# A nanobody against a Lentisphaerota glycoside hydrolase

The target was a glycoside hydrolase sequence from a Lentisphaerota bacterium: MNKKEKSTKVVKSTRSSTKEGAAVKKKRHVFFIQAETGSTVSVAGSFNDWKPNDKIMKDKNGEGTFQCTVLLAPGSYQYKFCINETWCIDPNNPKFTPNDMGTLNSVLDIE

The starting nanobody, numbered sequentially along the chain: QVQLVESGGGSVQAGGSLRLSCAASGVTSPLNEIGWFRQAPGKQREFVAAIIPITRSTYYADSVKGRFTITRDNAKNTMYLQMDSLKPEDTAVYYCNAVTMRGPPDYTAYWGQGTQVTVSS

Co-folded model of the target and the binder:
């Protein structure tokens, strides 16, 4: 008698129905920063595990306004920009927090 | 290795002023953040002010905003904290710091030895 396969499959199929009532509403957020035209610019933060090569920002107009759009669930996020391998906080965001390593992070609250 | 030396601490009456200096040596790569922290007896070290060199923006703790001014002389690798309208609650050891960053969260922070500021009522 072979019984182990059926119980495992039944458990997995019941979990898919819980998604209907628990969808997390994400909001669009636009990061922007001024930098010299031709710069390499990215944003990293708690939303992308601080990965510098993940959220690349574009200067679509060639005027030095670098932007990218992300979708974020409600919550509080910390982030920095990377401009030509140099990390800095967002000069256009007055919300910041010091960390225990003696550096600053920008703070973004999504309601 | 980066070494930071603070100077300019001392005793002053409430309402008075002091100017702290922080001289940096051994700087071989660009500094990402430079600034001041302070620690009062029995309290945790707290942020006071910072400069972000690449954007040239400045940041202040709410408790010092409007009274303290941070500036930098790039030619001398020296940073200053002008402290005006001093209050007894500003009494602390003031530490300058500098940060080089190899990538978040991989920071190297350098700290000075501190300079005492005492404000009497």
């Amino acid at each position: 008698m072979n019984k182990k396969e059926k119980s495992t499959k039944v458990v997995k199929s019941t979990r898919s129905s819980t998604k209907e009532g628990a969808a997390v509403k994400k909001k669009r957020h636009v990061f922007f920063i001024q930098a010299e035209t031709g710069s390499t610019v990215s944003v990293a933060g708690s939303f992308n595990d601080w990965k510098p090569n993940d959220k690349i920002m574009k200067d679509k107009n060639g005027e030095g306004t670098f932007q990218c759009t992300v979708l974020l669930a409600p919550g509080s996020y910390q982030y920095k920009f990377c401009i030509n391998e140099t990390w800095c906080i967002d000069p256009n965001n007055p919300k910041f927090t010091p960390n225990d390593m003696g550096t600053l992070n920008s703070v973004l609250d999504i309601e | 290795q980066v070494q930071l030396v603070e100077s300019g601490g001392g005793s002053v009456q409430a309402g008075g002023s002091l100017r702290l200096s922080c001289a940096a040596s051994g700087v071989t790569s660009p500094l990402n953040e430079i600034g001041w922290f302070r620690q009062a007896p029995g309290k945790q070290r707290e942020f006071v002010a910072a400069i972000i060199p690449i954007t040239r923006s400045t940041y202040y703790a709410d408790s010092v905003k409007g009274r303290f001014t941070i500036t930098r002389d790039n030619a001398k690798n020296t940073m200053y904290l002008q402290m005006d309208s001093l209050k007894p609650e500003d009494t602390a050891v003031y530490y300058c710091n500098a940060v080089t960053m190899r990538g978040p969260p991989d920071y190297t922070a350098y700290w000075g030895q501190g300079t005492q500021v005492t404000v009497s009522s």

Every structure and binding effect described here came from computational prediction, not measurement.

## Around the target's Trp87 and Trp50

For N32E/M101F, the model predicted improved binding over the starting nanobody. In CDR1, Glu32 kept asparagine's hydrogen bond to the target's Trp87 backbone and also reached Thr86. In CDR3, Phe101 lay against the target's Lys80 and Trp87, as methionine had, and extended to Thr103. Framework Arg45 gained a bond to the target's Asp100 backbone. Broader coverage may have helped, though neither mutation was tested alone. This design became the baseline, the sequence mutated until another outperformed it.

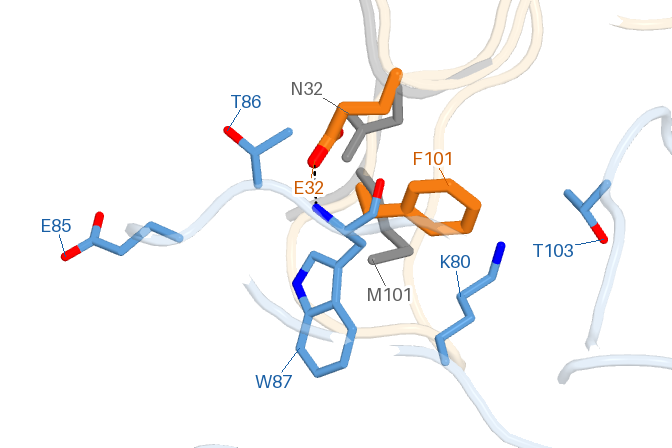
N32E/M101F near the target's Lys80, Thr86, Trp87 and Thr103, with old side chains gray, new ones orange and target residues blue. These views use one predicted model apiece and draw its polar contacts as dashes; some don't hold up in repeat predictions, and the text doesn't count them.

The P105Y/A109L/Y110F variant's predicted affinity decreased. Tyr105 spread from the target's Trp50 onto Val10 and Val11, Leu109 reached its Met101 and Gly102, and Phe110 stayed against Lys4. However, the binder's Arg45 lost its Asp100 bond and a salt bridge to the target's Glu5, perhaps outweighing the added nonpolar contact.

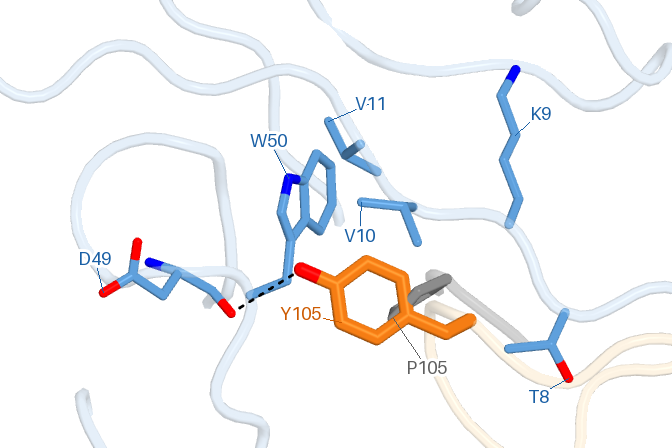
P105Y beside the target's Val10, Val11 and Trp50.

With T55I/Y107T/A109R, the computed result was a large loss relative to the baseline. The binder's Tyr107 had rested on the target's Ser7, Met101 and Thr103, whereas the short threonine held nothing consistently, a plausible cause. Arg109 exchanged alanine's backbone pairing with Glu5 for bonds to the target's Met101 and Thr103, and Ile55 kept threonine's contacts. Arg45 again lost its partners, and Glu32 its Trp87 bond.

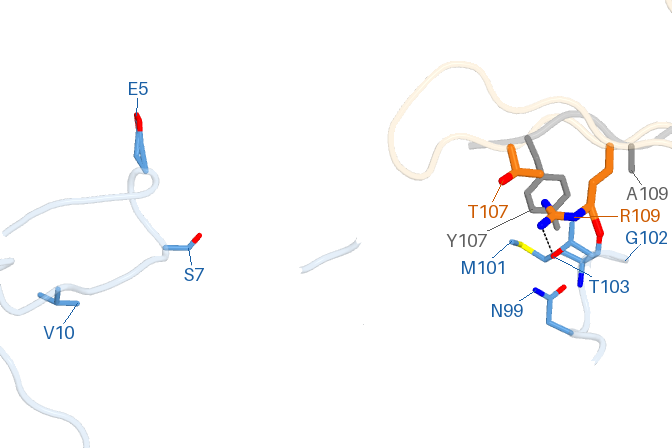
Y107T/A109R near the target's Glu5, Ser7, Met101 and Thr103.

In the A50P/V99Y/P105V variant, modelled binding was much weaker than in the baseline. Pro50 pressed on the target's Leu104, which alanine had only grazed, but framework Phe47 lost that contact. Tyr99 added hydrogen bonds to the target's Met101 and Gly102 backbone, Val105 stayed on Trp50, and Arg45 came away once more. The new contacts seem to have come at the framework's expense.

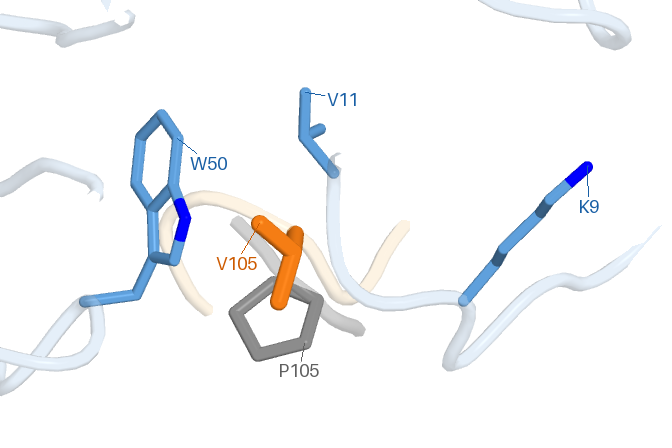
P105V with the target's Lys9, Val11 and Trp50.

Once E32M/G103V was in the sequence, predicted affinity was far lower. Met32 touched the target's Trp87, but its thioether was a poor substitute for glutamate as a polar partner, and the backbone bond disappeared. Val103 found no stable partner where glycine had brushed Trp87. The whole nanobody shifted, loosening Arg45 and Ile52, so the damage may not have been local.

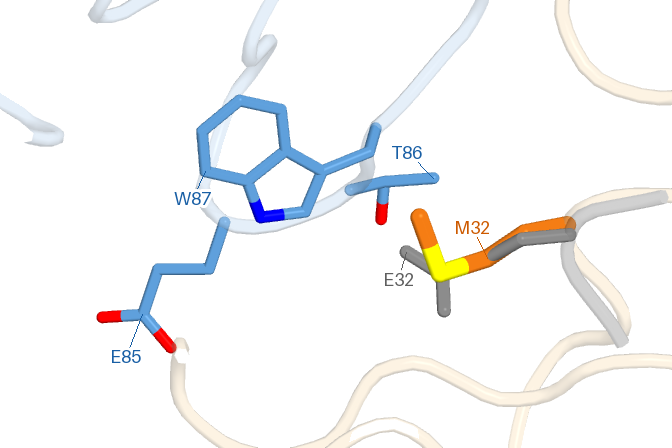
E32M beside the target's Glu85, Thr86 and Trp87.

Modelling of S29R/R102Q/P105L indicated improved binding, and this design became the baseline. Binder positions 29 and 102 made no lasting contact before or after, and Leu105 sat on the target's Trp50 as proline had. Elsewhere, the binder's Glu33 picked up the target's Thr103, and Pro104 reached Ala44. CDR3 may have settled more comfortably, but the mutated residues' own contacts did not explain the gain.

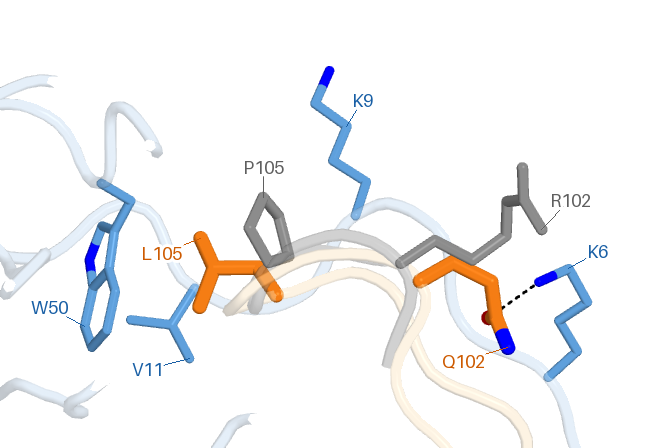
R102Q/P105L near the target's Lys9, Val11 and Trp50.

The L105I/A109H variant's expected affinity fell. Ile105 stayed on the target's Trp50 and paired with the Lys9 backbone, while His109 reached its Met101 and Gly102. Meanwhile, the binder's Asn97 lost its bond to that Gly102, and Tyr107 left Ser7 and Met101. All the larger residues tried in place of Ala109 had moved onto this same patch, suggesting that they crowded it.

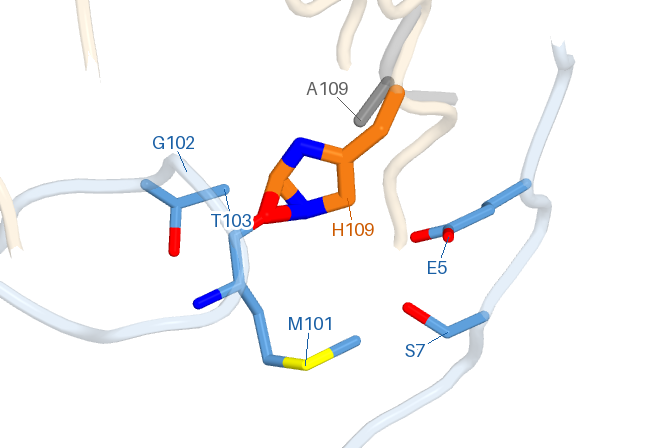
A109H among the target's Glu5, Met101, Gly102 and Thr103.

## CDR2 and the target's Cys88 to Phe96 surface

For I54L/S57K/G103T, the computed result was a gain, making this the next baseline. Leu54 covered the same target residues as isoleucine: Ile83, Thr86 and Cys88. The longer Lys57 lay against Pro91, which serine had only skimmed. In CDR3, the new Thr103 met the target's Pro52, the Gln102 backbone bonded to Trp87, and Pro104 traded Ala44 for Lys80. A better-seated CDR3 is a reasonable explanation, although the mutations were not separated.

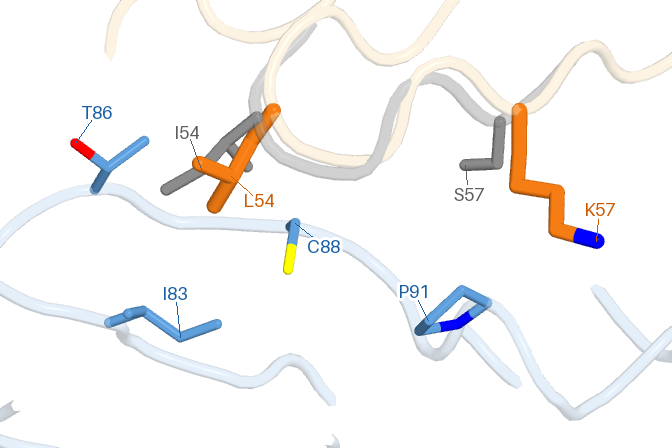
I54L/S57K against the target's Ile83, Thr86, Cys88 and Pro91.

In the E33Y/K57W/Y59G variant, predicted binding was much weaker. Tyr33 stayed near the target's Thr103 and Leu104 but gave up glutamate's salt bridge to Lys80 and bond to the Leu104 backbone. Gly59 vacated the target's Ile89 and Phe96. Trp57 spread over that patch, while the binder's Leu54 and Thr55 slipped off Cys88. Extra aromatic surface apparently could not compensate for these losses.

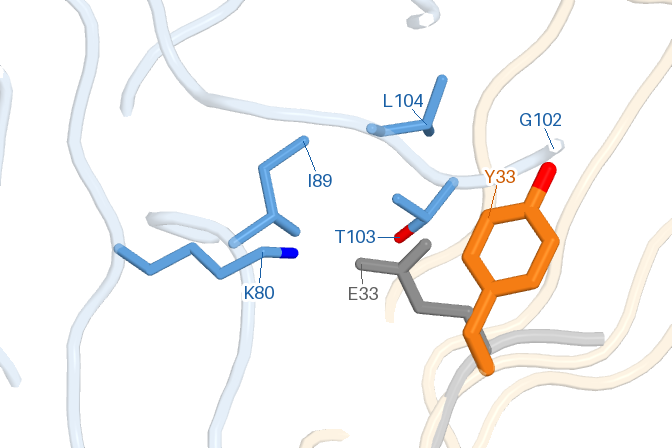
E33Y near the target's Lys80, Gly102, Thr103 and Leu104.

Once T55D/N97G/Y107Q was introduced, computed affinity was far lower. Asp55 kept the target's Pro91 but left Cys88, a nonpolar neighbour ill suited to a carboxylate. Gly97 had no amide side chain to bond the target's Gly102 backbone. Gln107 retained the backbone pairing with Ser7 but hydrogen-bonded to the target's Thr103 where the ring had stacked against it. The binder's Glu33 salt bridge and Arg45 bond also broke, leaving several possible causes.

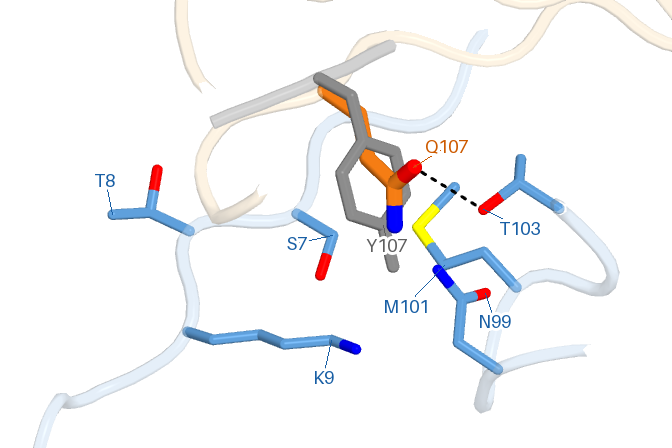
Y107Q with the target's Ser7, Met101 and Thr103.

The model gave essentially unaltered binding for L54A/T55S/Y59R, and the baseline stayed. Ala54 kept only a glancing touch on the target's Thr86 and Cys88, and Ser55 held only Pro91. Arg59 covered Ile89 and Phe96 as tyrosine had, while hydrogen-bonding to the target backbone at Asp90, Pro91 and Asn93. Guanidinium suits exposed carbonyls, so these bonds may have offset the lost packing.

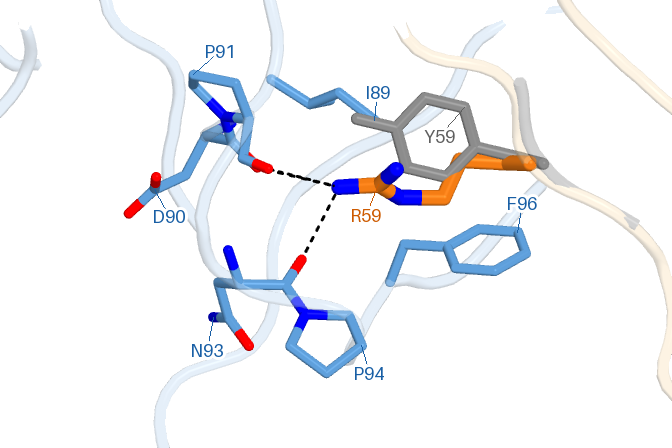
Y59R alongside the target's Ile89, Asp90, Pro91, Asn93 and Phe96.

## CDR3 between the target's Trp50 and Met101

The P104Y/L105M variant's predicted affinity dropped sharply. Tyr104 kept the target's Trp50 and Trp87 but lost Lys80. Met105 retained leucine's backbone bond to Ser7 but left Trp50. The neighbouring binder residues Gln102 and Thr103 also let go of Trp87 and Pro52, as might be expected if proline's rigid ring had been shaping the loop.

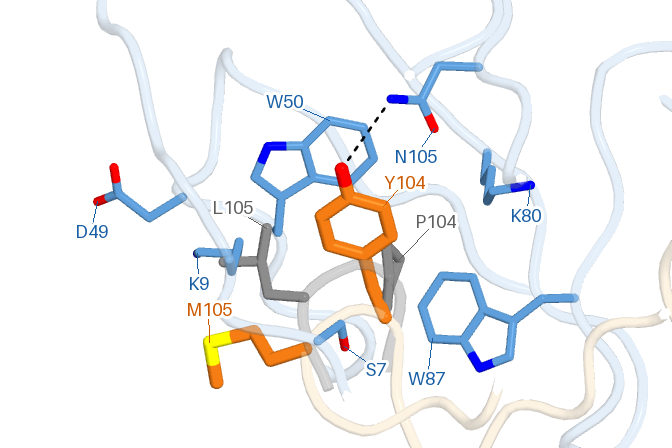
P104Y/L105M near the target's Ser7, Trp50, Lys80 and Trp87.

For T55L/Y59F/L105N, the modelled result was a loss against the baseline. Leu55 and Phe59 preserved their predecessors' contacts, although the binder's Ile52 came off the target's Ile89. Asn105 touched the target's Lys9 and Trp50 but lacked the backbone bond to Ser7. A polar amide may have suited the indole less well than leucine, though the CDR2 changes could equally have contributed.

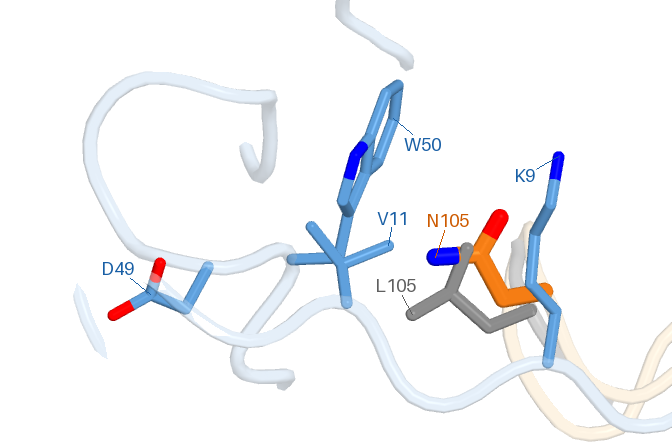
L105N beside the target's Lys9 and Trp50.

In the L54G/L105I/Y107L variant, binding was predicted to be much weaker. Gly54 only grazed the target's Thr86, Ile105 had no persistent contact, and Leu107 kept just Met101 from tyrosine's footprint. The nanobody moved, and its Arg45 lost the Asp100 bond. Since alanine had been tolerated at 54 in another combination, the CDR3 mutations were the likelier cause, though glycine could also have loosened CDR2.

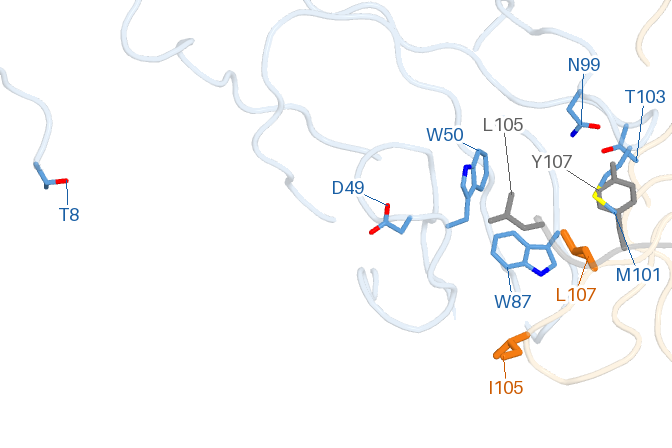
L105I/Y107L near the target's Trp50, Met101 and Thr103.

With L54I/Y59E/P104I in place, expected affinity was lower. Each new residue touched the same target residues as the old, although Glu59 put a charge beside nonpolar Ile89 and Phe96. The binder's Gln102, Thr103 and Leu105 lost their respective holds on Trp87, Pro52 and Ser7. This echoed the earlier Pro104 replacement and supported a structural role for proline.

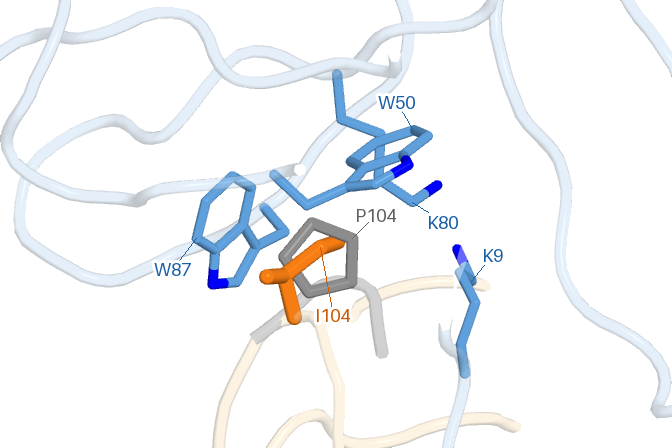
P104I against the target's Trp50, Lys80 and Trp87.

Model output for E32N/K57A/Y107F showed about the same binding, so these mutations were not kept. Asn32 preserved the bond to the target's Trp87 without touching Thr86, and Ala57 still reached Pro91, though the binder's Thr103 left Pro52. Phe107 maintained tyrosine's contacts with the target's Ser7, Met101 and Thr103. Set against the threonine, glutamine and leucine designs, this suggested that the ring mattered and the hydroxyl was dispensable.

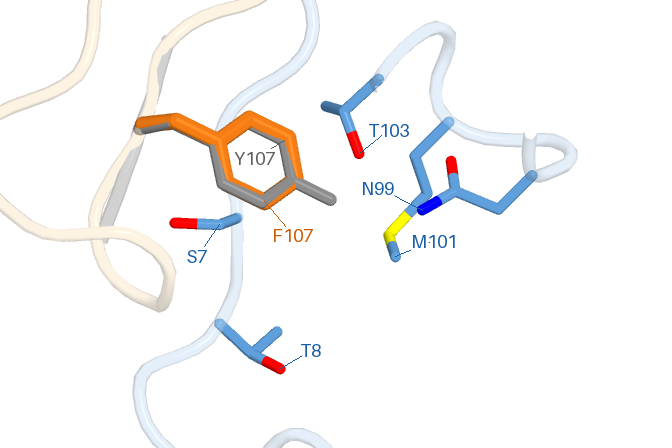
Y107F with the target's Ser7, Met101 and Thr103.

## The interface as a whole

The best design carried S29R/N32E/I54L/S57K/M101F/R102Q/G103T/P105L. It had a confidently modelled interface and was predicted to bind far better than the starting nanobody.

Its sequence was: QVQLVESGGGSVQAGGSLRLSCAASGVTRPLEEIGWFRQAPGKQREFVAAIIPLTRKTYYADSVKGRFTITRDNAKNTMYLQMDSLKPEDTAVYYCNAVTFQTPLDYTAYWGQGTQVTVSS

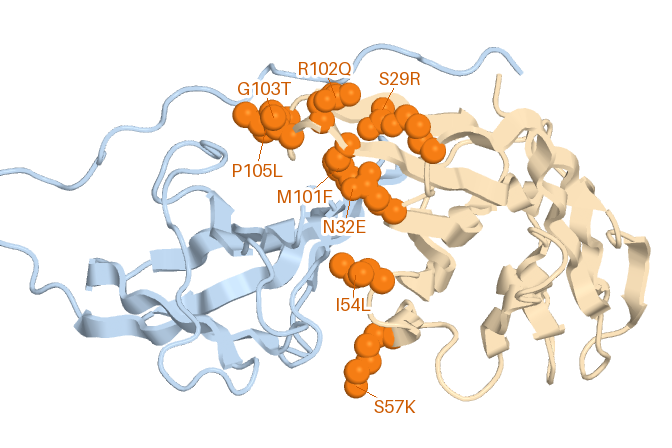
The final complex, with the target pale blue, the binder pale orange and side chains differing from the start as orange spheres.

Although mutations were always tested in groups, the predictions favored a recognizable pattern. In CDR3, they favored an aromatic ring at binder position 107 over the target's Met101 and Thr103, and proline at 104 against Trp50, Lys80 and Trp87. The best design also placed Phe101 on Trp87 and Leu105 on Trp50. Its polar anchors were Glu33 to the target's Lys80, and bonds to the target backbone from Glu32 (or asparagine) at Trp87, Asn97 at Gly102 and Arg45 at Asp100.

In CDR2, the predictions favored covering the target's Ile89 and Phe96 with tyrosine at 59, or possibly arginine, and a small hydroxyl side chain at 55 near Pro91. Leucine at 54 fitted the Ile83 and Cys88 patch, though alanine was tolerated there alongside Arg59, and 57 accepted lysine or alanine.

Designs were predicted to fare worse when they enlarged Ala109, replaced Pro104, removed the ring at 107, put acids at 55 or 59, or gave up polar anchors for extra nonpolar contact.